# Substitutions in a minibinder against a ribonuclease R winged-helix domain-containing protein

The target was a bacterial ribonuclease R winged-helix domain-containing protein, or possibly one domain of it. Its site combined a largely helical surface with the edge of a neighboring strand.

Target sequence: MASYTIREADKIEHKIIYNYPLTAFEELATNAILHKEYDTPEYVGIYIYKDRISFVNHNRPLPPVTIEALNRDRSFDRRQYLNKELKDMFFSLNLIESYGSGIRRAKDALLENGSPELKFYPDNEEDNYTNAVMGVNKEFLKEFNDSTTKETTKETTKEISSIQEQIVLLMKSNSSITAEQIANEIKEISADGVRYHIRNLKAHGVIKREGSTKSGKWVVLK

Starting minibinder, 64 residues: DERERRVKRIYRRLKKELKDLKNYSSIQKEALRDLVSIYAILEALIFGVDFDEDFGVHIEIVDE

Predicted structure:
């Protein structure tokens, strides 16, 4: 008999609401269910750590999809589903539109939230599991949820991700730089990904656009 | 907002499907139960409602 206390339910609720985008949680959990191997007794596992949440299946992705591809890509070619019956059911319930659509939406939600990139494990060929990990955005919590936090003013310049730091540096060097030019410099992100980060940087008061409706210049505020 | 409306709509649909499982395969029934668990959690998170459903997934707070 599994028991689940009210205190544990409240504690889980706090961790999820306070630290993570609900969109990413929904998409990763439903994706794990869609791709689960149901001929074994194991459940999909959701493990909430101090600084991350893990979504675990006790099987690897169905070939030719690899852990490397899941980490690298935002979209995937059409692939066979492990459970074709579940694919049909998920489409009918409006849970998916295409292969990997939930993973793409989860990656987008994490980027919009300023969270660490979604990461899939294992990094080896031996272990038979799939673990999707989303990390907490500690800087988001400090910036948005506590207006009375006055400590460590020097640390405020380091509240943004490594990619966002590179974007800001590029804007300092060339205030007229475009999202396409930034993507070309960084190489590991598309122009659309750059535009998402720029939107986030503007929302957090790190940069602003000065100028009219024609062309303007980036101004770094922090 | 739109995500909240989506969650509520899907959860209601899933509960309706649970009332009539005769046309679902064994695997579909298991996945439907798992989905209901996830959406019960999401509904509680978004709307503050209590739930006491048995989970079809394993959820654990890990103290490391």

The binder's second helix lay along target F25, E26, I33, Y38 and L86, its first helix reached target L93 and L95, and its strand paired with target V44, I46 and I48. All structures and binding outcomes here came from computation, not measurement. Each design was compared with the template, meaning the best design up to that point.

## L to S at position 42

Swapped into the template, this substitution impaired predicted binding. In the second helix, L42 had rested against target F25 and E26, whereas serine only grazed target L22 and F25, and the binder shifted. A small polar side chain probably left this space underfilled.

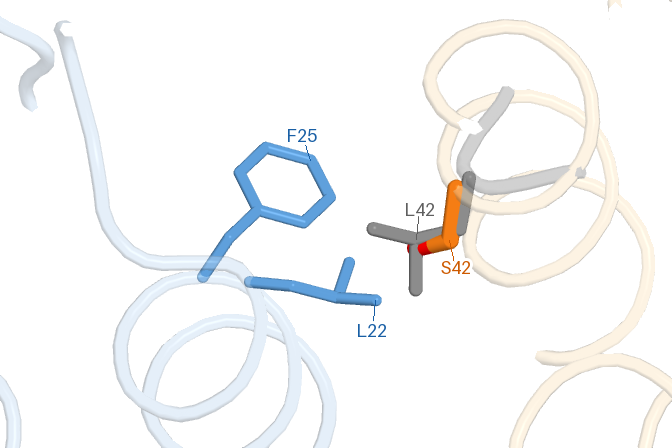
L to S at position 42 near target L22 and F25, with the old side chain gray, the new one orange and target residues blue. In every panel, a dashed line is a polar contact in that particular model; some don't hold up in repeat predictions, and the text doesn't count them.

## E to L at position 30 and L to H at position 35

The verdict on this pair was sharply reduced predicted binding, and the binder could not be placed reliably. Both positions lay in the second helix, E30 against target Y38 and L35 among target T30, I33, F90 and L95. Polar histidine may have suited that hydrophobic pocket poorly, but the substitutions were not separated.

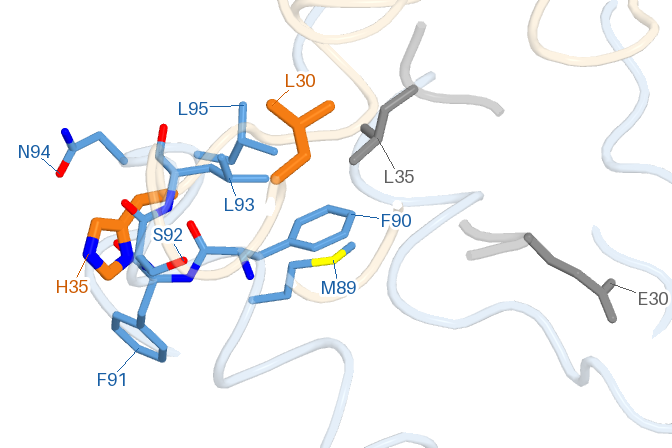
E to L at position 30 and L to H at position 35, overlaid on the earlier pose, with target M89 through L95.

## Y to R at position 39

The predicted effect on binding was strongly detrimental. Y39, in the second helix, had hydrogen-bonded to target E26 and lain against target T30 and L95. Arginine formed a salt bridge with E26 but lost the other two, and the binder moved. Charge pairing apparently could not replace a broad aromatic surface.

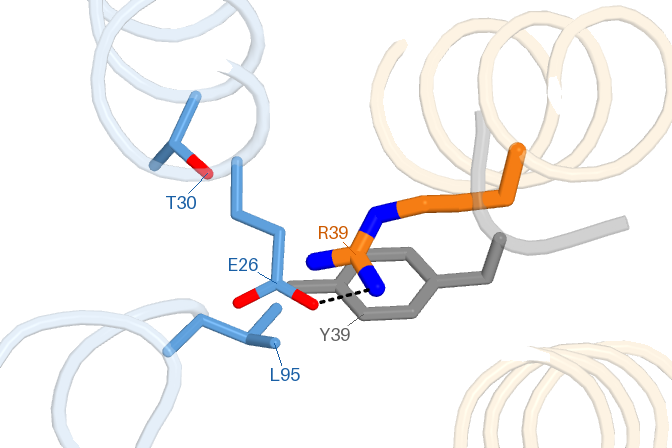
Y to R at position 39, with target E26, T30 and L95.

## Y to F at position 24 and A to R at position 44

With this pair, predicted binding deteriorated greatly versus the template. Loop residue F24 kept the tyrosine's contact with target M89. In the second helix, A44 had brushed target E13, while arginine found no stable partner. The binder repositioned and its first helix lost contact with target L95, though neither substitution could be blamed individually.

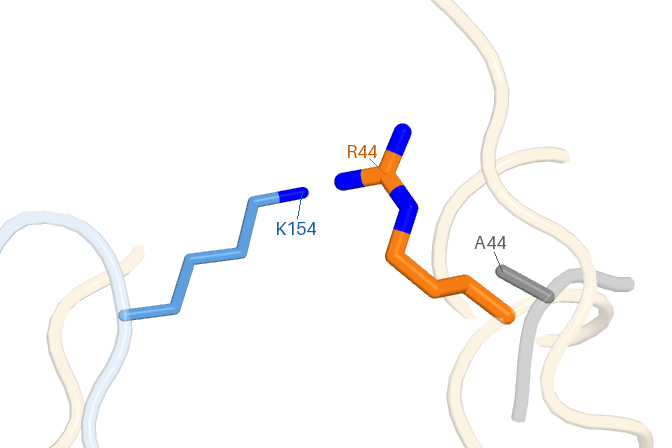
A to R at position 44, with target K154.

## I to N at position 61

When this substitution entered the template, predicted binding was essentially unchanged. Strand residue I61 had contacted target I12; asparagine only skimmed target Y4 and I48 in a shifted pose. The strand paired through its backbone, which may have made this side chain dispensable.

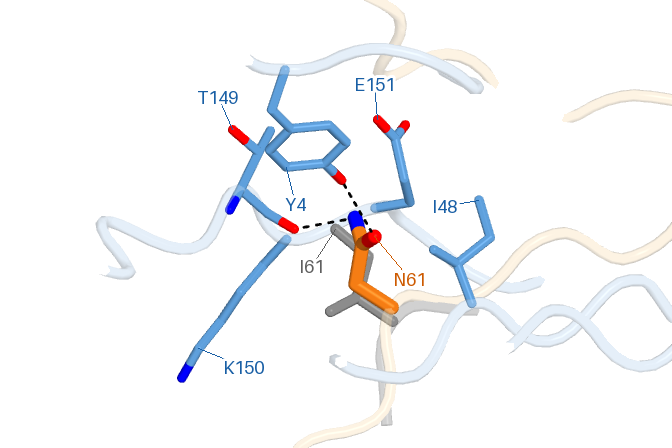
I to N at position 61, with target residues including Y4 and I48.

## R to F at position 13 and E to R at position 30

Swapped in together, these substitutions hardly altered predicted binding. In the first helix, F13 stayed against target L93 but lost the arginine's hydrogen bond to the target S92 backbone. R30 kept contact with target Y38 and hydrogen-bonded to its backbone, while bringing positive charge near target K36. Gains and losses may have canceled.

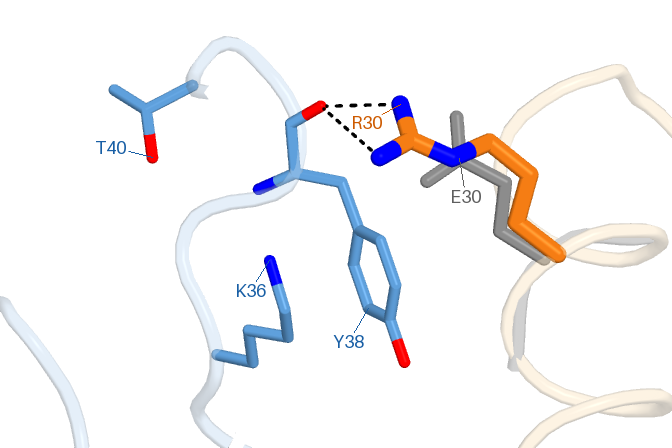
E to R at position 30, with target K36, Y38 and T40.

## E to H at position 30

The verdict here was unchanged predicted binding. Histidine lay against target Y38 as glutamate had, suggesting that this contact did not require a negative charge.

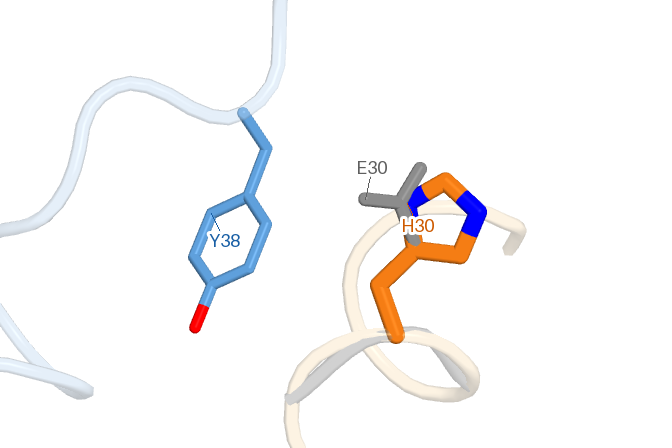
E to H at position 30, beside target Y38.

## I to A at position 27

The modelled effect on binding was neutral. Near the start of the second helix, I27 had touched target Y38 and L86, and alanine retained only Y38. Hydrophobic bulk seemed unnecessary here.

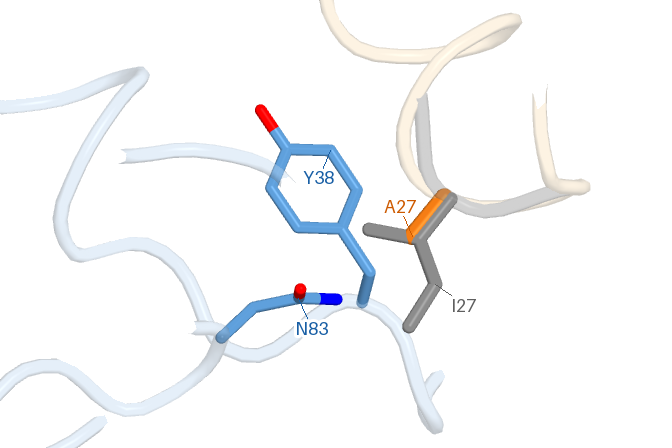
I to A at position 27, with target Y38 and N83.

## I to K at position 27 and G to D at position 56

With this pair, predicted binding improved over the template. K27 kept the contacts with target Y38 and L86, extended to target E85 and hydrogen-bonded to target N83. Loop residue D56, like the glycine, scarcely met target Y43. Lysine's long chain and polar tip offered a plausible explanation, but neither substitution was tested alone. Both were carried into the new template.

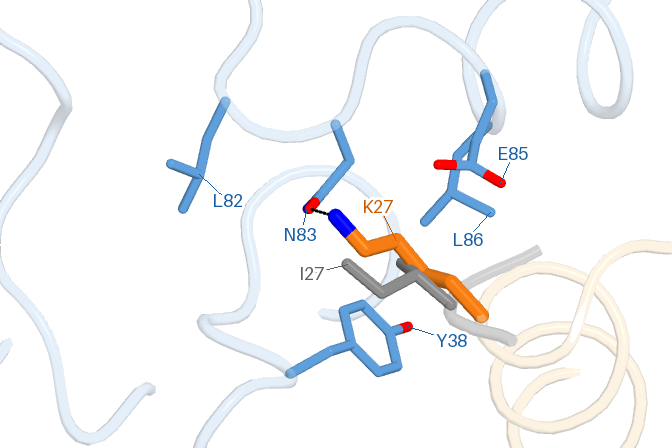
I to K at position 27, with target Y38, L82, N83, E85 and L86.

## Q to F at position 28 and D to G at position 56

When these substitutions were introduced, predicted binding weakened severely. In the second helix, phenylalanine kept Q28's contacts with target L86 and M89 but lost target E85, including a hydrogen bond to its backbone. Restored G56 remained marginal to target Y43. The binder shifted, and K27 lost contact with target N83. The missing hydrogen bond may have mattered, although the reversion at 56 confounded that reading.

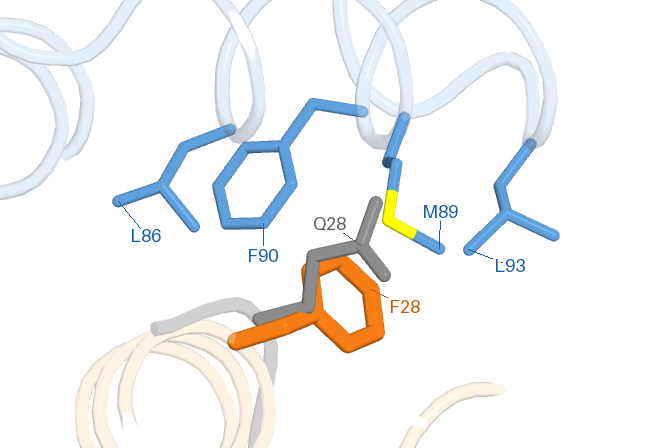
Q to F at position 28, with target L86, M89, F90 and L93.

## L to V at position 35

Swapped into the template, valine made little difference to predicted binding. It reached target I33, F90 and L95 just as leucine had, so the pocket appeared to accept a smaller hydrophobic residue. Leucine stayed in the template.

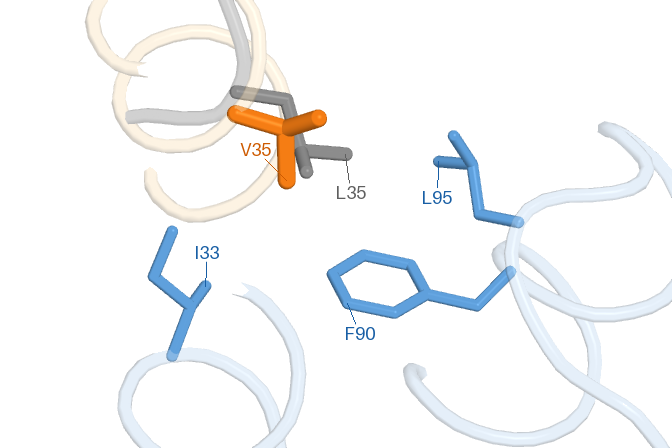
L to V at position 35, with target I33, F90 and L95.

## V to A at position 49 and D to Q at position 50

The verdict on this pair was essentially unchanged predicted binding. Neither loop position held a lasting target contact before or after, which probably explained the tolerance.

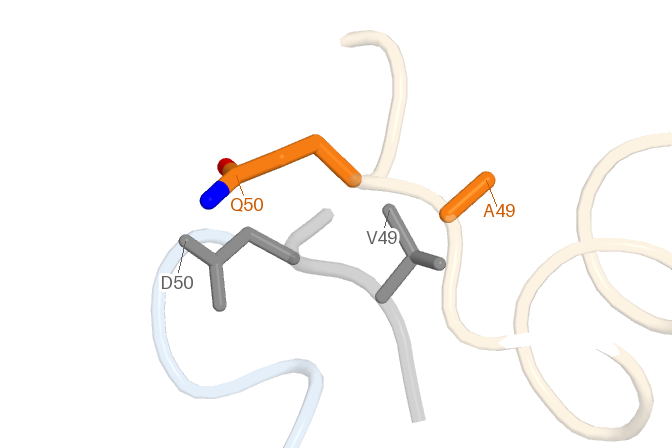
V to A at position 49 and D to Q at position 50, with no target residue near enough to draw.

## L to H at position 14 and D to L at position 34

The predicted effect on binding was severely detrimental. In the first helix, L14 had grazed target L93, and histidine instead met target L95. In the second, D34 had touched target I33 and formed a salt bridge with target K36; leucine contacted both, plus target Y38, but could not pair charges. The binder moved, and first-helix contacts with target L93 and N94 were lost. Either substitution might have been responsible.

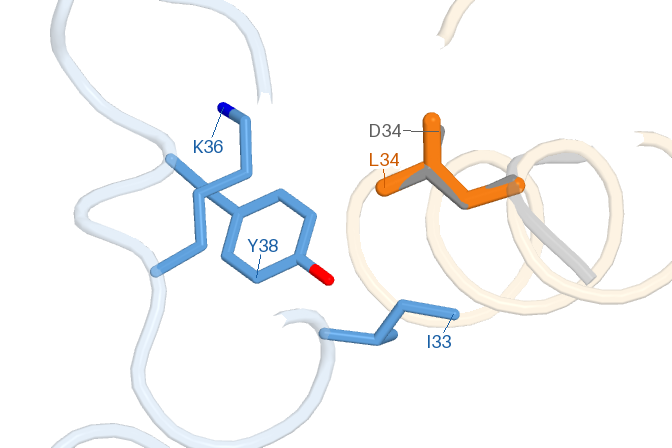
D to L at position 34, with target I33, K36 and Y38.

## Y to W at position 39

With tryptophan, predicted binding held steady versus the template. The larger ring remained against target E26 and L95, although contact with target T30 and the hydrogen bond to E26 disappeared. Taken with the arginine design, this suggested that aromatic coverage mattered more than a polar bond to E26.

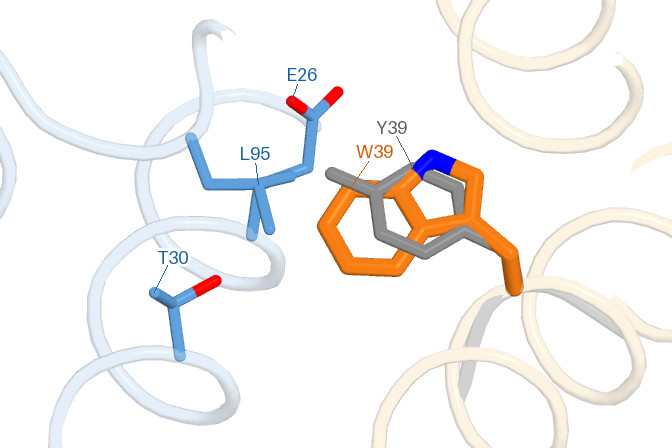
Y to W at position 39, with target E26, T30 and L95.

## I to Y at position 46

When tyrosine was introduced into the template, predicted binding improved. Late in the second helix, I46 had reached only target L22. Tyrosine spread across target M1, Y20, P21, L22 and F25 and hydrogen-bonded to the Y20 backbone. Its ring probably covered nonpolar surface beyond isoleucine's reach. This design became the template.

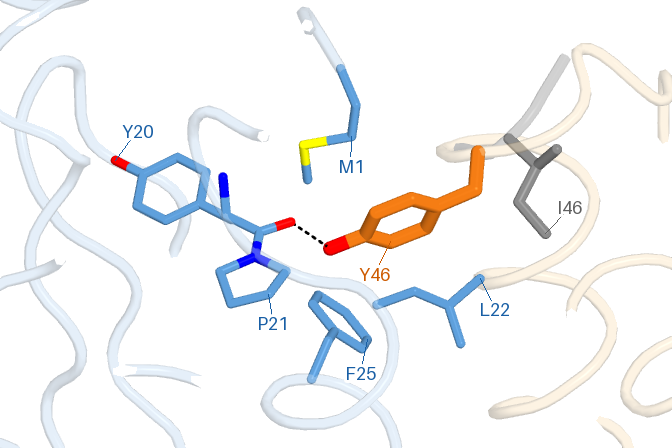
I to Y at position 46, with target M1, Y20, P21, L22 and F25.

## L to Q at position 45

Swapped into the template, glutamine impaired predicted binding. L45, in the second helix, had lain against target M1 and F25 and shared a backbone hydrogen bond with M1. Glutamine instead met target I17 and L22, and neighboring binder Y46 lost its hydrogen bond to target Y20. A polar amide probably suited this hydrophobic patch less well.

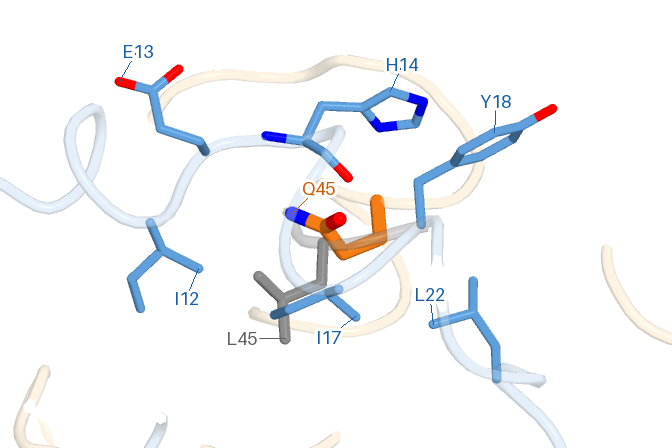
L to Q at position 45, with target residues including I17, Y18 and L22.

## The resulting design

The best design carried I to K at position 27, G to D at position 56 and I to Y at position 46. It was predicted to bind better than the starting design, with a confidently modelled interface.

Final sequence: DERERRVKRIYRRLKKELKDLKNYSSKQKEALRDLVSIYAILEALYFGVDFDEDFDVHIEIVDE

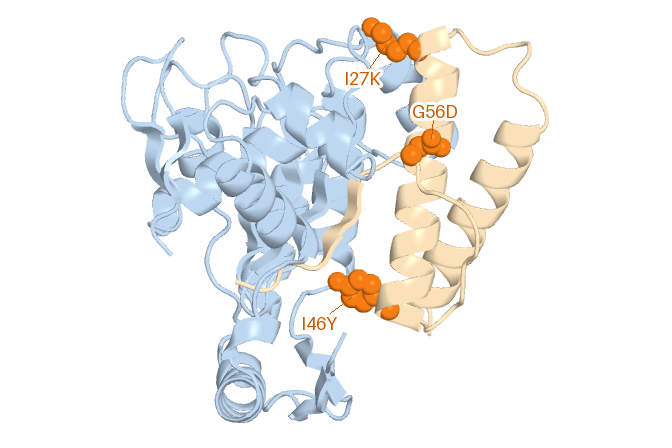
The whole final complex, with the target pale blue, the binder pale orange and side chains differing from the start as orange spheres.

## What this target wants from a binder

The predictions favored a second helix with a broad hydrophobic face: leucines at binder positions 42 and 45 against target F25, tyrosine at 46 reaching target Y20, an aromatic at 39 beside target E26 and L95, and leucine or valine at 35 against target I33 and F90. They disfavored serine at 42, glutamine at 45 and especially arginine at 39.

Evidence for the polar contacts came from paired substitutions and was less certain. It favored binder K27 near target N83, together with D56, and retaining Q28 against the target E85 backbone and D34 beside target K36. The pairs to avoid were binder L30 with H35, F24 with R44, F28 with G56, and H14 with L34.

Binder H58, E60 and V62 maintained backbone pairing with the target strand, though their side chains were never varied. Positions 49, 50 and 61 tolerated the replacements tried, and position 30 accepted histidine, without an expected gain in binding.